# Reading a nanobody interface on the ribosomal silencing factor RsfS

## Where the starting design sat

The target was the ribosomal silencing factor RsfS from Ichthyocystis, a member of a protein family that holds back translation by keeping the two ribosomal subunits apart. The binder was a nanobody, a single antibody domain that reaches its target mainly through three loops, CDR1, CDR2 and CDR3.

Target sequence: MDDLLHQLIINTLETHKAQDVVFLDTSSFSTIFDSMIVASVGNPRHVQALGRYLVEALRKDKYQIVGVEGEGDGNWILIDAGVTIIHIMLTEVREYYAIEELWNKSPGSSRK

Starting binder sequence: EVQLVESGGGLVQAGGSLRLSCVASGITDKYRILAWYRQPPGNERDWVATILLSVPLYADSVKGRFTVSRDNAKNTLYLQMNSLEPEDTATYYCWDYREDIWGQGTLVTVSS

Predicted structure:
Amino acid sequence: MDDLLHQLIINTLETHKAQDVVFLDTSSFSTIFDSMIVASVGNPRHVQALGRYLVEALRKDKYQIVGVEGEGDGNWILIDAGVTIIHIMLTEVREYYAIEELWNKSPGSSRK
Amino acid sequence: EVQLVESGGGLVQAGGSLRLSCVASGITDKYRILAWYRQPPGNERDWVATILLSVPLYADSVKGRFTVSRDNAKNTLYLQMNSLEPEDTATYYCWDYREDIWGQGTLVTVSS
Repeated sequence: MDDLLHQLIINTLETHKAQDVVFLDTSSFSTIFDSMIVASVGNPRHVQALGRYLVEALRKDKYQIVGVEGEGDGNWILIDAGVTIIHIMLTEVREYYAIEELWNKSPGSSRK
Repeated sequence: EVQLVESGGGLVQAGGSLRLSCVASGITDKYRILAWYRQPPGNERDWVATILLSVPLYADSVKGRFTVSRDNAKNTLYLQMNSLEPEDTATYYCWDYREDIWGQGTLVTVSS
């Protein structure tokens, strides 16, 4: 089931020309979700459109959407699909914040 | 130079509420990644909550009870803590992901 959800998300993102789609297993970090998927595109209107396409794809296949955040400015959209969080980001915003490294950067310590 | 100052900690009875603040000096970027961590007595710092864009993420142990938010005009990160439990007793720290800097911490003690 999770594989089908992940494949739907990844296929939707790639079909709509998202770049550098990355899957992160976050289950070991004591989070409310098991995974994140991160993708980027080159302009704010594309970010917004991609967010809408993904929401539509999830609903069409009867997956629940717990929430959607950040729709308004096209910099960074977060879609909460329950067990998976999707981040759709403007390319320069993604490069600057490097959120996929957040889980590897521990307070005052090195990763083990 | 960036500095983080936490406040709002104190002694509270189980079931009570408390609101923590973290004032960030020198920060003007509204997309900056700030997080709350806590260090229970005799333990390592544990992640509590992060705000990505305007979108909150929570550790499973605090979901539904804690709310992280940000006021960009005041450069302040907030943690509203409700339904507090003795296990929430810890020093709470604000962390800037990009700069890898911490505030001094604010102590929260939850009595039974």

Both chains are numbered sequentially, so binder positions do not follow antibody numbering schemes. The structures and the changes in binding described here are a model's predictions; none was observed in an experiment.

In the starting pose, CDR1 met the target's Tyr97 through Asp29, Tyr31 and Ile33, and Tyr31 also hydrogen-bonded to the target's Asp73 and Asn75. In CDR2, Leu52 and Leu53 lay against Trp76, Val55 against Glu69 and Leu78, and Leu57 against Phe33. In CDR3, the binder's own Tyr97 packed on the target's Ala98, Glu101, Leu102 and Lys105, while Arg98 hydrogen-bonded to the backbone of Tyr96.

Each variant below was built on the running best. It took over that role only if predicted to bind better; otherwise its replacements were dropped.

## The three loops against Trp76, Tyr97 and Leu102

The binder bearing Tyr31Phe + Leu53Trp + Arg98Tyr performed about like the running best in the prediction. Phe31 lost the hydrogen bonds to Asp73 and Asn75 but still packed on Asn75 and the target's Tyr97, and added Trp76. Trp53 extended the old contact with Trp76 to Glu69, Gly70 and Leu78. Tyr98 exchanged a hydrogen bond to the backbone of Tyr96 for packing on Tyr96 and Tyr97. The pose shifted too. Broader aromatic packing may have offset the lost polar contacts.

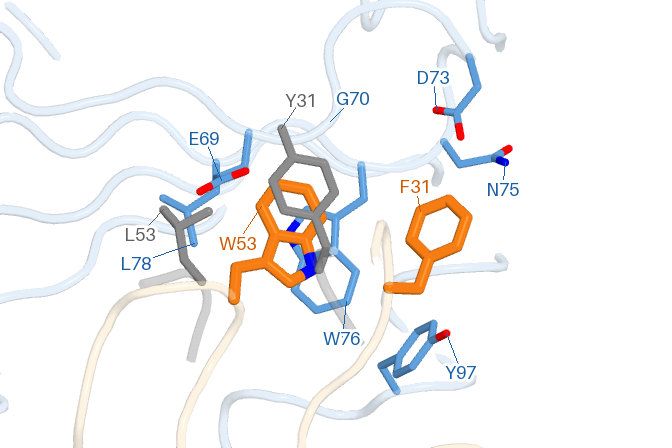
Tyr31Phe and Leu53Trp near the target's Glu69, Asp73, Trp76 and Tyr97, with the old side chains in gray, the new ones in orange and the target's residues in blue. Only one of the repeated predictions is pictured each time, with dashes for its possible hydrogen bonds; the text counts only contacts that most of the models share.

Predicted binding strength for the Leu52Trp + Tyr97Phe variant was lower than for the running best. Leu52 had packed on Trp76, and the binder's Tyr97 had hydrogen-bonded to the backbone of Ala98 and Leu102. The model could not place the variant reliably, so there are no new contacts to compare. Tryptophan's bulk at position 52 is one possible cause, but the pair was tested together.

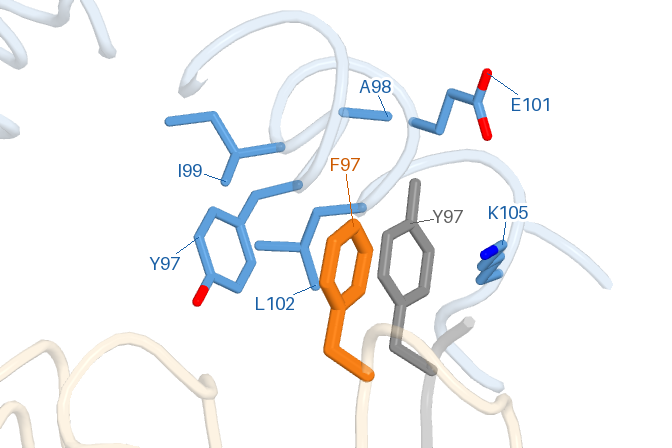
Tyr97Phe in CDR3, beside the target's Ala98, Glu101, Leu102 and Lys105.

According to the prediction, the Tyr31Glu + Leu52Trp + Leu53Asn variant bound the target worse than the running best. Again the pose was unreliable. Tyr31 had sat beside Asp73, so a negatively charged glutamate there probably met repulsion. Asn53 also gave up a greasy side chain that had packed on Trp76, and the shares of the three replacements cannot be separated.

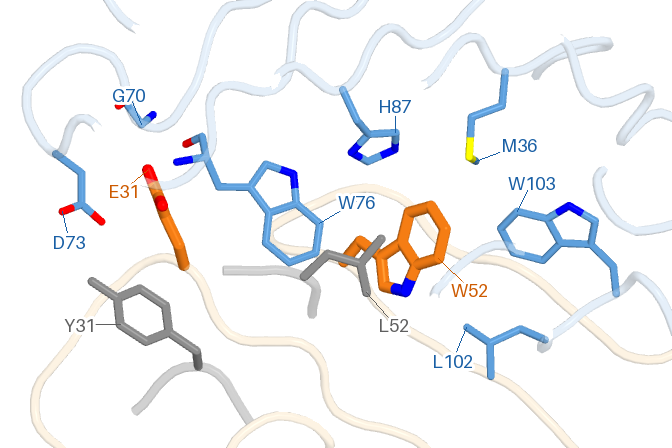
Tyr31Glu and Leu52Trp, with the target's Asp73, Trp76, His87 and Trp103.

The takeaway for Tyr31Asp + Leu52Phe + Tyr97Asp was that predicted binding deteriorated. No trustworthy pose emerged here either. Asp31 put a negative charge near Asp73, and Asp97 replaced an aromatic ring that had packed on Ala98 and Leu102 with a small charged group. Either change could plausibly have hurt.

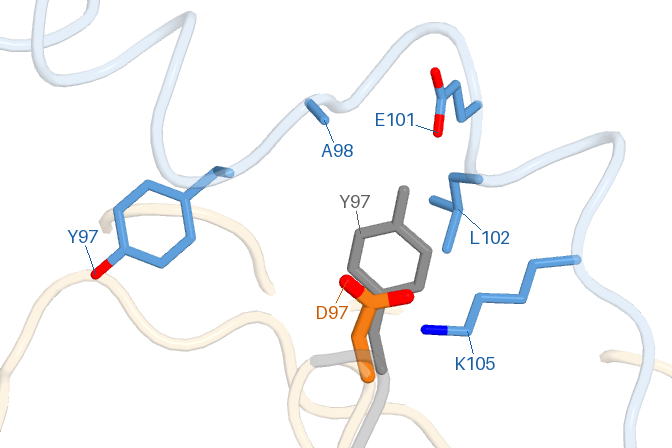
Tyr97Asp near the target's Ala98, Glu101, Leu102 and Lys105.

## CDR2 between Phe33 and Trp103

Adding Asp29Thr + Leu57Tyr + Tyr97Phe was predicted to make binding about as tight as before. Thr29 lost Asp29's hydrogen bond to the target's Tyr97 and kept only a faint contact. Phe97 lost the side-chain hydrogen bonds to the backbone of Ala98 and Leu102, yet still packed on Glu101, Leu102 and Lys105. Tyr57 kept Phe33 and added Trp103, an aromatic gain that may have balanced those losses.

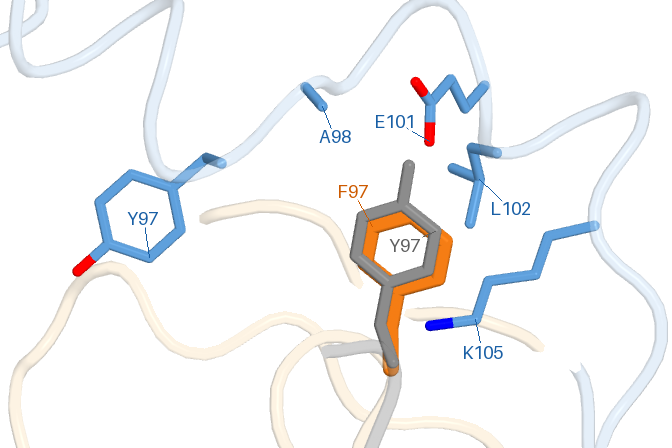
Tyr97Phe beside the target's Ala98, Glu101, Leu102 and Lys105.

The binder bearing Arg32Glu + Leu52Phe was predicted to perform about like the running best. Position 32 had no steady contact with the target before or after. Phe52 left Trp76 and packed on Met36, His87, Leu102 and Trp103 instead. Elsewhere, Val55 lost Glu69 and Trp95 lost Lys105, so new hydrophobic packing may simply have replaced old contacts.

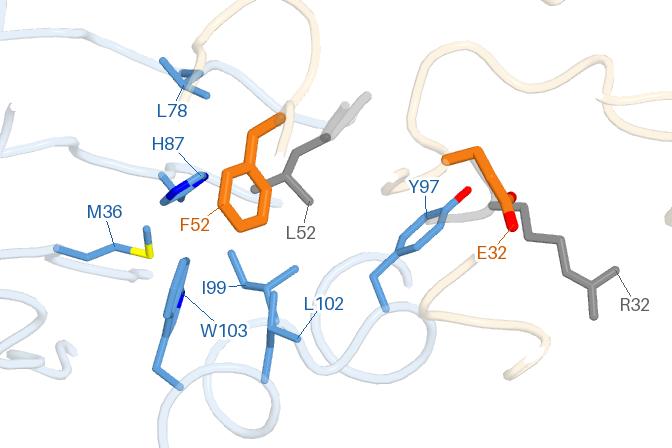
Leu52Phe and Arg32Glu, with the target's Met36, His87, Leu102 and Trp103.

Binding strength for the Leu52Tyr + Asp100Leu variant was predicted to be about level with the running best. Tyr52 packed on Phe33, Met36, His87, Ile99 and Trp103 and hydrogen-bonded to His87. Leu100 moved from Lys105, where Asp100 had packed, to the target's Tyr97. Because the whole pose differed, this was a different way of sitting on the target, and the richer contacts at 52 brought no predicted gain.

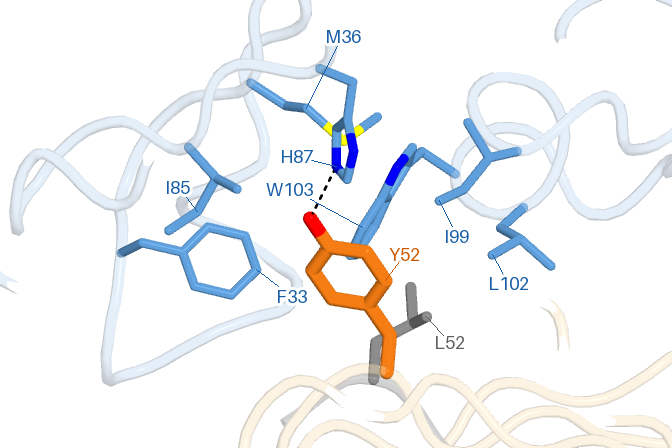
Leu52Tyr among the target's Phe33, Met36, His87, Ile99 and Trp103.

## CDR1 and CDR3 around the target's tyrosines

According to the prediction, the Ile33Phe + Asp100Gln variant bound the target worse than the running best. Ile33 had packed on the target's Tyr97 and Asp100 on Lys105, but the new pose was too uncertain to interpret. The larger ring at 33 may have fitted poorly, though the effect of Gln100 was not isolated.

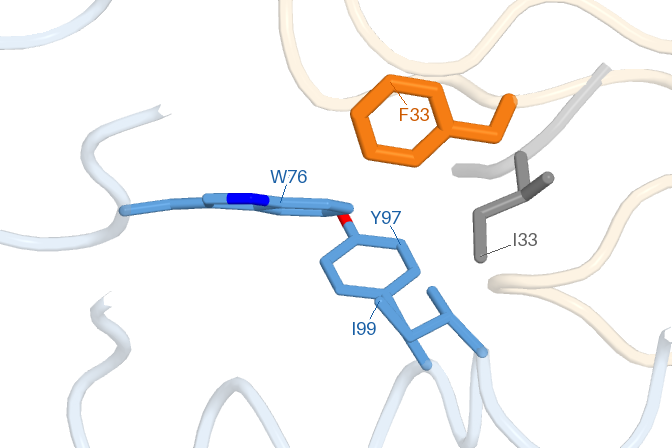
Ile33Phe near the target's Trp76, Tyr97 and Ile99.

The takeaway for Asp29Trp + Val55Met + Arg98Met was that predicted binding held about steady. Trp29 lost the hydrogen bond to the target's Tyr97 and made only slight contact with Tyr96. Met55 kept Glu69 and Leu78 and reached Asp80. Met98 traded its predecessor's hydrogen bond to the backbone of Tyr96 for packing on Tyr96 and Tyr97. Hydrophobic contact may have made up for lost polar contact.

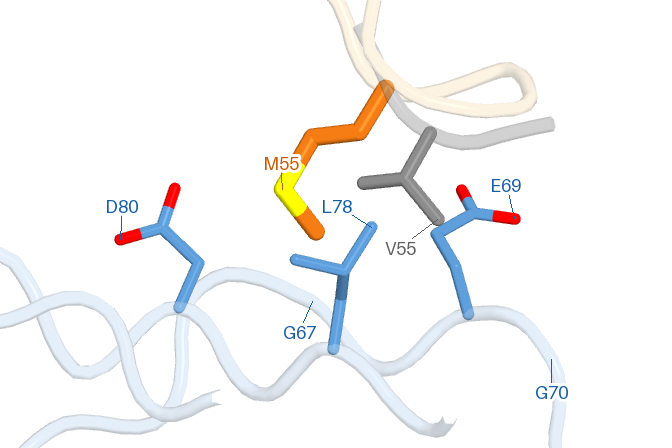
Val55Met beside the target's Glu69, Leu78 and Asp80.

## CDR2 beside Glu69 and Trp76

Adding Leu53Arg + Arg98Gln was predicted to make binding far tighter, and this variant became the running best. Leu53 had only packed on Trp76. Arg53 kept that contact, packed on Leu78, hydrogen-bonded to the backbone of Trp76 and formed a salt bridge with Glu69. Gln98 kept the hydrogen bond to the backbone of Tyr96 and also packed on Tyr96 and Tyr97. The pose shifted as well. Pairing a positive side chain with the acidic Glu69 is a likely contributor, but the two replacements were not tested apart.

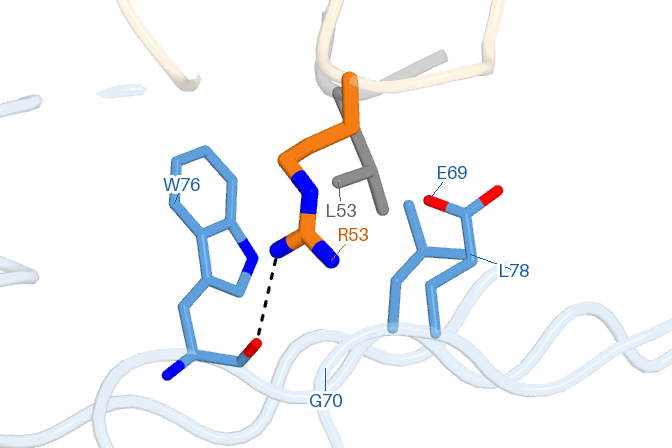
Leu53Arg with the target's Glu69, Gly70, Trp76 and Leu78.

The binder bearing Arg53Pro + Trp95Gly + Asp100Tyr was predicted to underperform the running best by a wide margin. Proline cannot form arginine's salt bridge with Glu69, and glycine has no side chain to replace Trp95's packing on Pro107. Asp100 had hydrogen-bonded to the backbone of Gly108. With no dependable pose, the damage cannot be divided among the three.

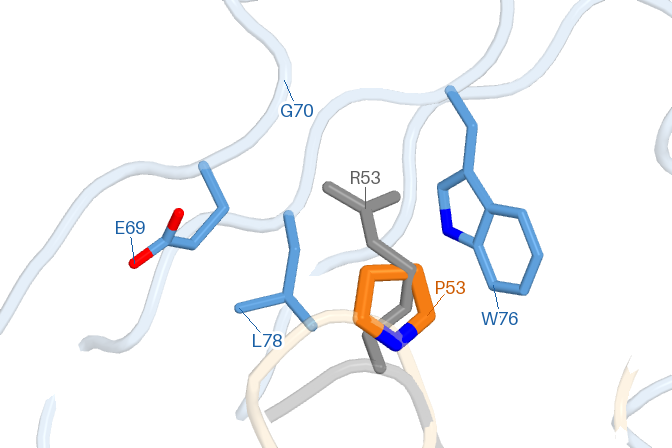
Arg53Pro near the target's Glu69, Trp76 and Leu78.

## CDR2 along Phe29, Phe33 and Leu78

Predicted binding strength for the Val55Leu + Pro56Thr + Leu57Phe variant was higher than for the running best, so it took over that role. Leu55 kept Phe33 and Ile85 and added Leu78. Phe57 kept Phe29, Phe33 and Trp103 and added Ser30. Position 56 went from slight contact with Phe29 and Phe33 to none that was steady. Larger hydrophobic side chains at 55 and 57 probably suited this greasy surface, although the three changes came as a set.

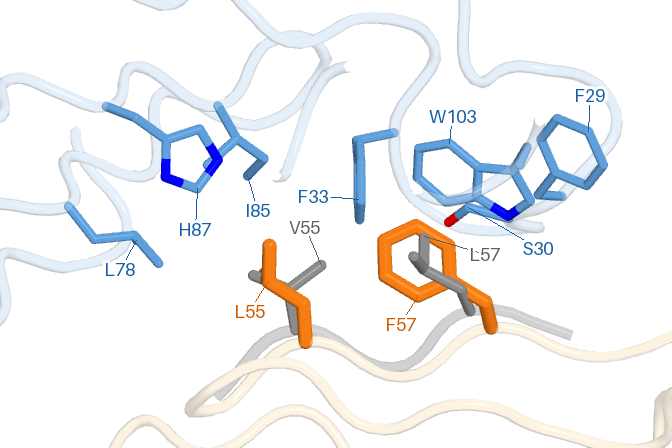
Val55Leu and Leu57Phe among the target's Phe29, Phe33, Leu78, Ile85 and Trp103.

## CDR1 beside Asp73, and the edge of CDR2

According to the prediction, the Asp29Gln + Arg32Gln + Tyr58Asp variant bound the target better than the running best, and it was carried forward. Gln29 gave up a hydrogen bond to the target's Tyr97 and packed on Tyr96. Gln32 lost Arg32's hydrogen bond to Tyr96. Position 58 kept its backbone-to-backbone hydrogen bond with Phe29. The gains came from neighbors: Lys30 formed a salt bridge with Asp73, and the backbones of Lys30 and Tyr31 hydrogen-bonded to the target's Tyr97. Opposite charges at Lys30 and Asp73 may have helped, but no single replacement can be credited.

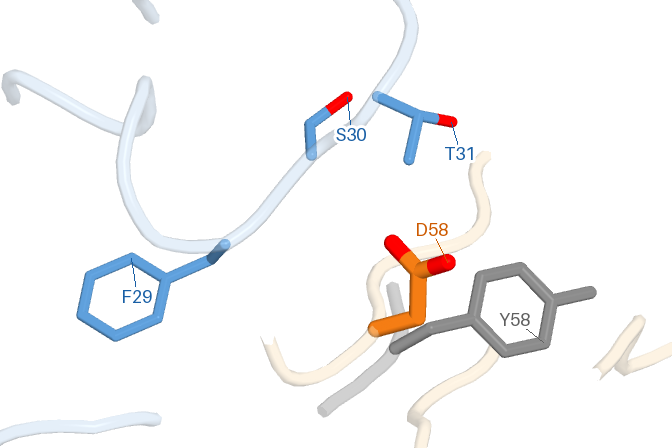
Tyr58Asp beside the target's Phe29, Ser30 and Thr31.

The takeaway for Tyr31Ala + Thr56Pro + Tyr97Phe was that predicted binding deteriorated greatly. Ala31 lost the packing on Trp76 and Tyr97 and the backbone hydrogen bond to Tyr97. Phe97 lost the hydrogen bond to the backbone of Ala98, though it packed more widely, reaching Glu101 and Lys105. Pro56 touched only Ile32, and lightly. The pose shifted, and Lys30 lost its salt bridge. Removing the large aromatic side chain at 31 is a plausible part of the cause.

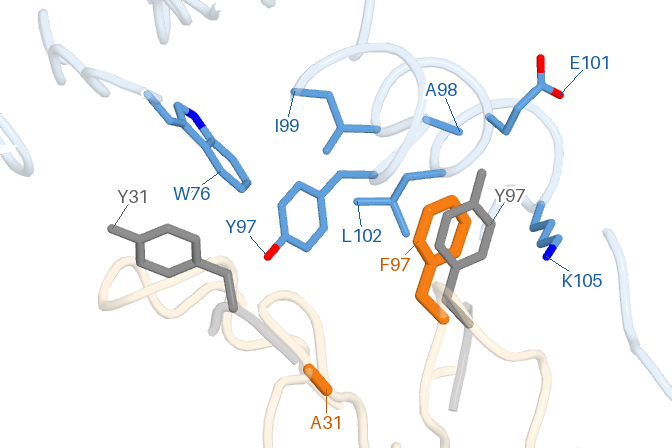
Tyr31Ala and Tyr97Phe with the target's Trp76, Tyr97, Ala98 and Leu102.

Adding Gln32Arg + Leu55Val + Asp58Tyr was predicted to make binding far weaker. All three restored earlier residues, yet their own contacts hardly changed: 32 still had no steady partner, Val55 still packed on Phe33, Leu78 and Ile85, and 58 kept its backbone hydrogen bond. Lys30 lost its backbone hydrogen bond to Tyr97, while Tyr31 regained one to Asp73. These contacts do not explain so large a drop.

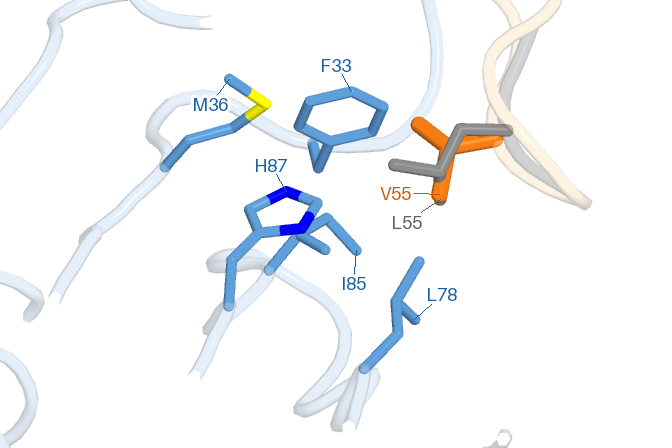
Leu55Val near the target's Phe33, Leu78 and Ile85.

The binder bearing Lys30Gly + Ile33Val + Tyr97Pro was predicted to perform far worse than the running best. Gly30 had no charge to offer Asp73 and only grazed the target's Tyr97. Val33 packed on Tyr97 and Leu102. Pro97 kept Leu102 but lost Ala98 and the hydrogen bond to its backbone. Losing both a charge pair and an aromatic side chain probably mattered, in unknown proportion.

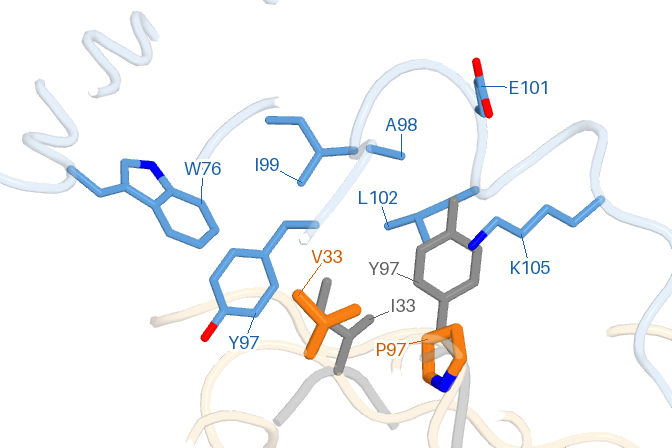
Ile33Val and Tyr97Pro beside the target's Tyr97, Ala98, Ile99 and Leu102.

Predicted binding strength for the Lys30Tyr + Ile33Arg + Leu52Ile variant was far lower than for the running best. Lys30 had paired with Asp73, Ile33 had lightly touched Tyr97, Ile99 and Leu102, and Leu52 had packed on Trp76 and Ile99. The new pose was unreliable. Putting a charged arginine among mostly hydrophobic neighbors was a probable liability, as was losing the lysine.

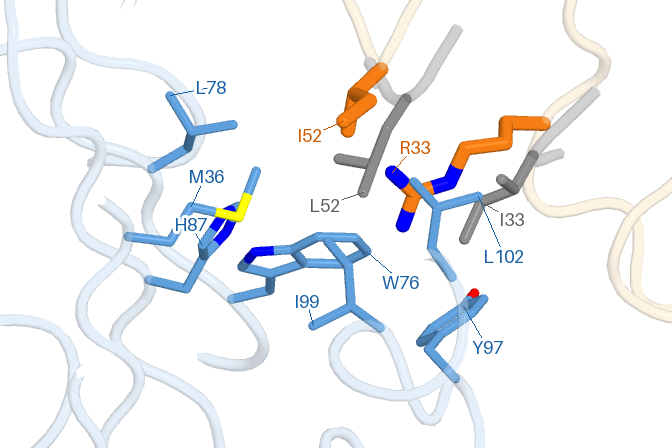
Ile33Arg and Leu52Ile with the target's Trp76, Tyr97, Ile99 and Leu102.

According to the prediction, the Ile33Met + Asp58Tyr variant bound the target far worse than the running best. Met33 packed on Ile99 and Leu102 but lost its predecessor's light touch on Tyr97. Tyr58 lost the backbone hydrogen bond with Phe29 and merely brushed that residue. In CDR3, Gln98 lost its hydrogen bond to the backbone of Tyr96. Tyr31 regained a hydrogen bond to Asp73, which evidently did not compensate.

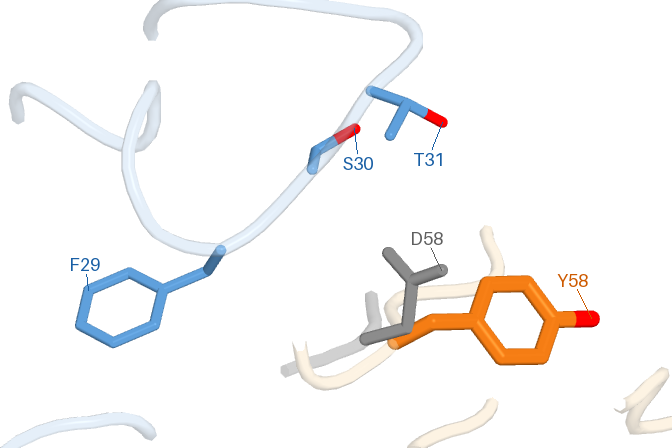
Asp58Tyr beside the target's Phe29, Ser30 and Thr31.

## CDR2 between Glu69 and Phe33

The takeaway for Ser54Glu + Phe57Met was that predicted binding deteriorated greatly. Ser54 had hydrogen-bonded to Glu69; Glu54 set a second negative charge close to it. Met57 kept Phe33 and Trp103 but lost Phe29 and Met36. Arg53 and Leu55 both lost Leu78. Repulsion between the two glutamates is a likely contributor, alongside the lost aromatic packing.

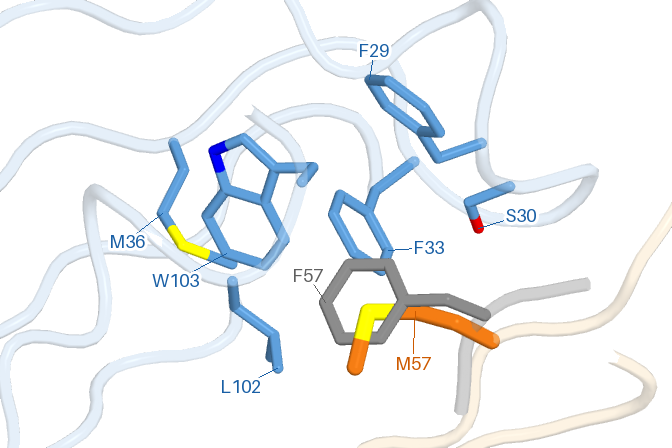
Phe57Met near the target's Phe29, Phe33, Met36 and Trp103.

## The assembled interface

The overall best was therefore the variant that introduced Asp29Gln + Arg32Gln + Tyr58Asp on top of the earlier gains. It was predicted to bind far better than the starting design, with a confidently modelled interface.

Final binder sequence: EVQLVESGGGLVQAGGSLRLSCVASGITQKYQILAWYRQPPGNERDWVATILRSLTFDADSVKGRFTVSRDNAKNTLYLQMNSLEPEDTATYYCWDYQEDIWGQGTLVTVSS

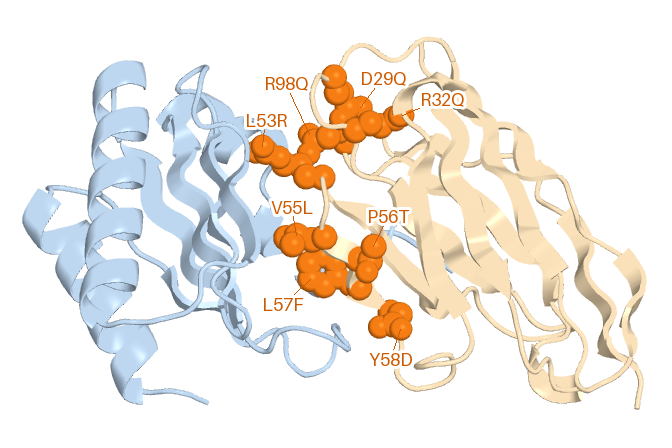
The whole final complex, with the target in pale blue, the binder in pale orange and the side chains that differ from the start as orange spheres.

## What this target wants from a binder

The predictions favor a positive charge facing each of two acidic spots: Arg53 toward Glu69 and Lys30 toward Asp73. Every variant that later removed either one was predicted far worse, though always with other changes. Acidic side chains at 31 and 54, close to those same spots, appeared only in variants predicted to lose binding. Small, polar Ser54 suited its place.

Between the charges, the target favors hydrophobic side chains. Leu55 and Phe57 served Phe33 and its neighbors. Leu52 is a sensible default: phenylalanine gave mixed results there, tyrosine was level, and tryptophan and isoleucine appeared only in weaker variants. Ile33 is also best kept, since phenylalanine, valine, arginine and methionine all came in variants predicted to do worse.

Position 31 calls for an aromatic side chain; phenylalanine was tolerated early on, while alanine came with a large loss. In CDR3, Tyr97 is the safest choice. Phenylalanine there ranged from level to far worse, and aspartate and proline came only with losses. Gln98 belonged to the large early gain, but its own share is unknown.

Asp58 is best kept on prediction alone, because its known contact runs through the backbone and does not reveal what the side chain adds. Finally, a regained hydrogen bond is not enough by itself: Tyr31 recovered one to Asp73 in several variants that were still predicted to bind far worse.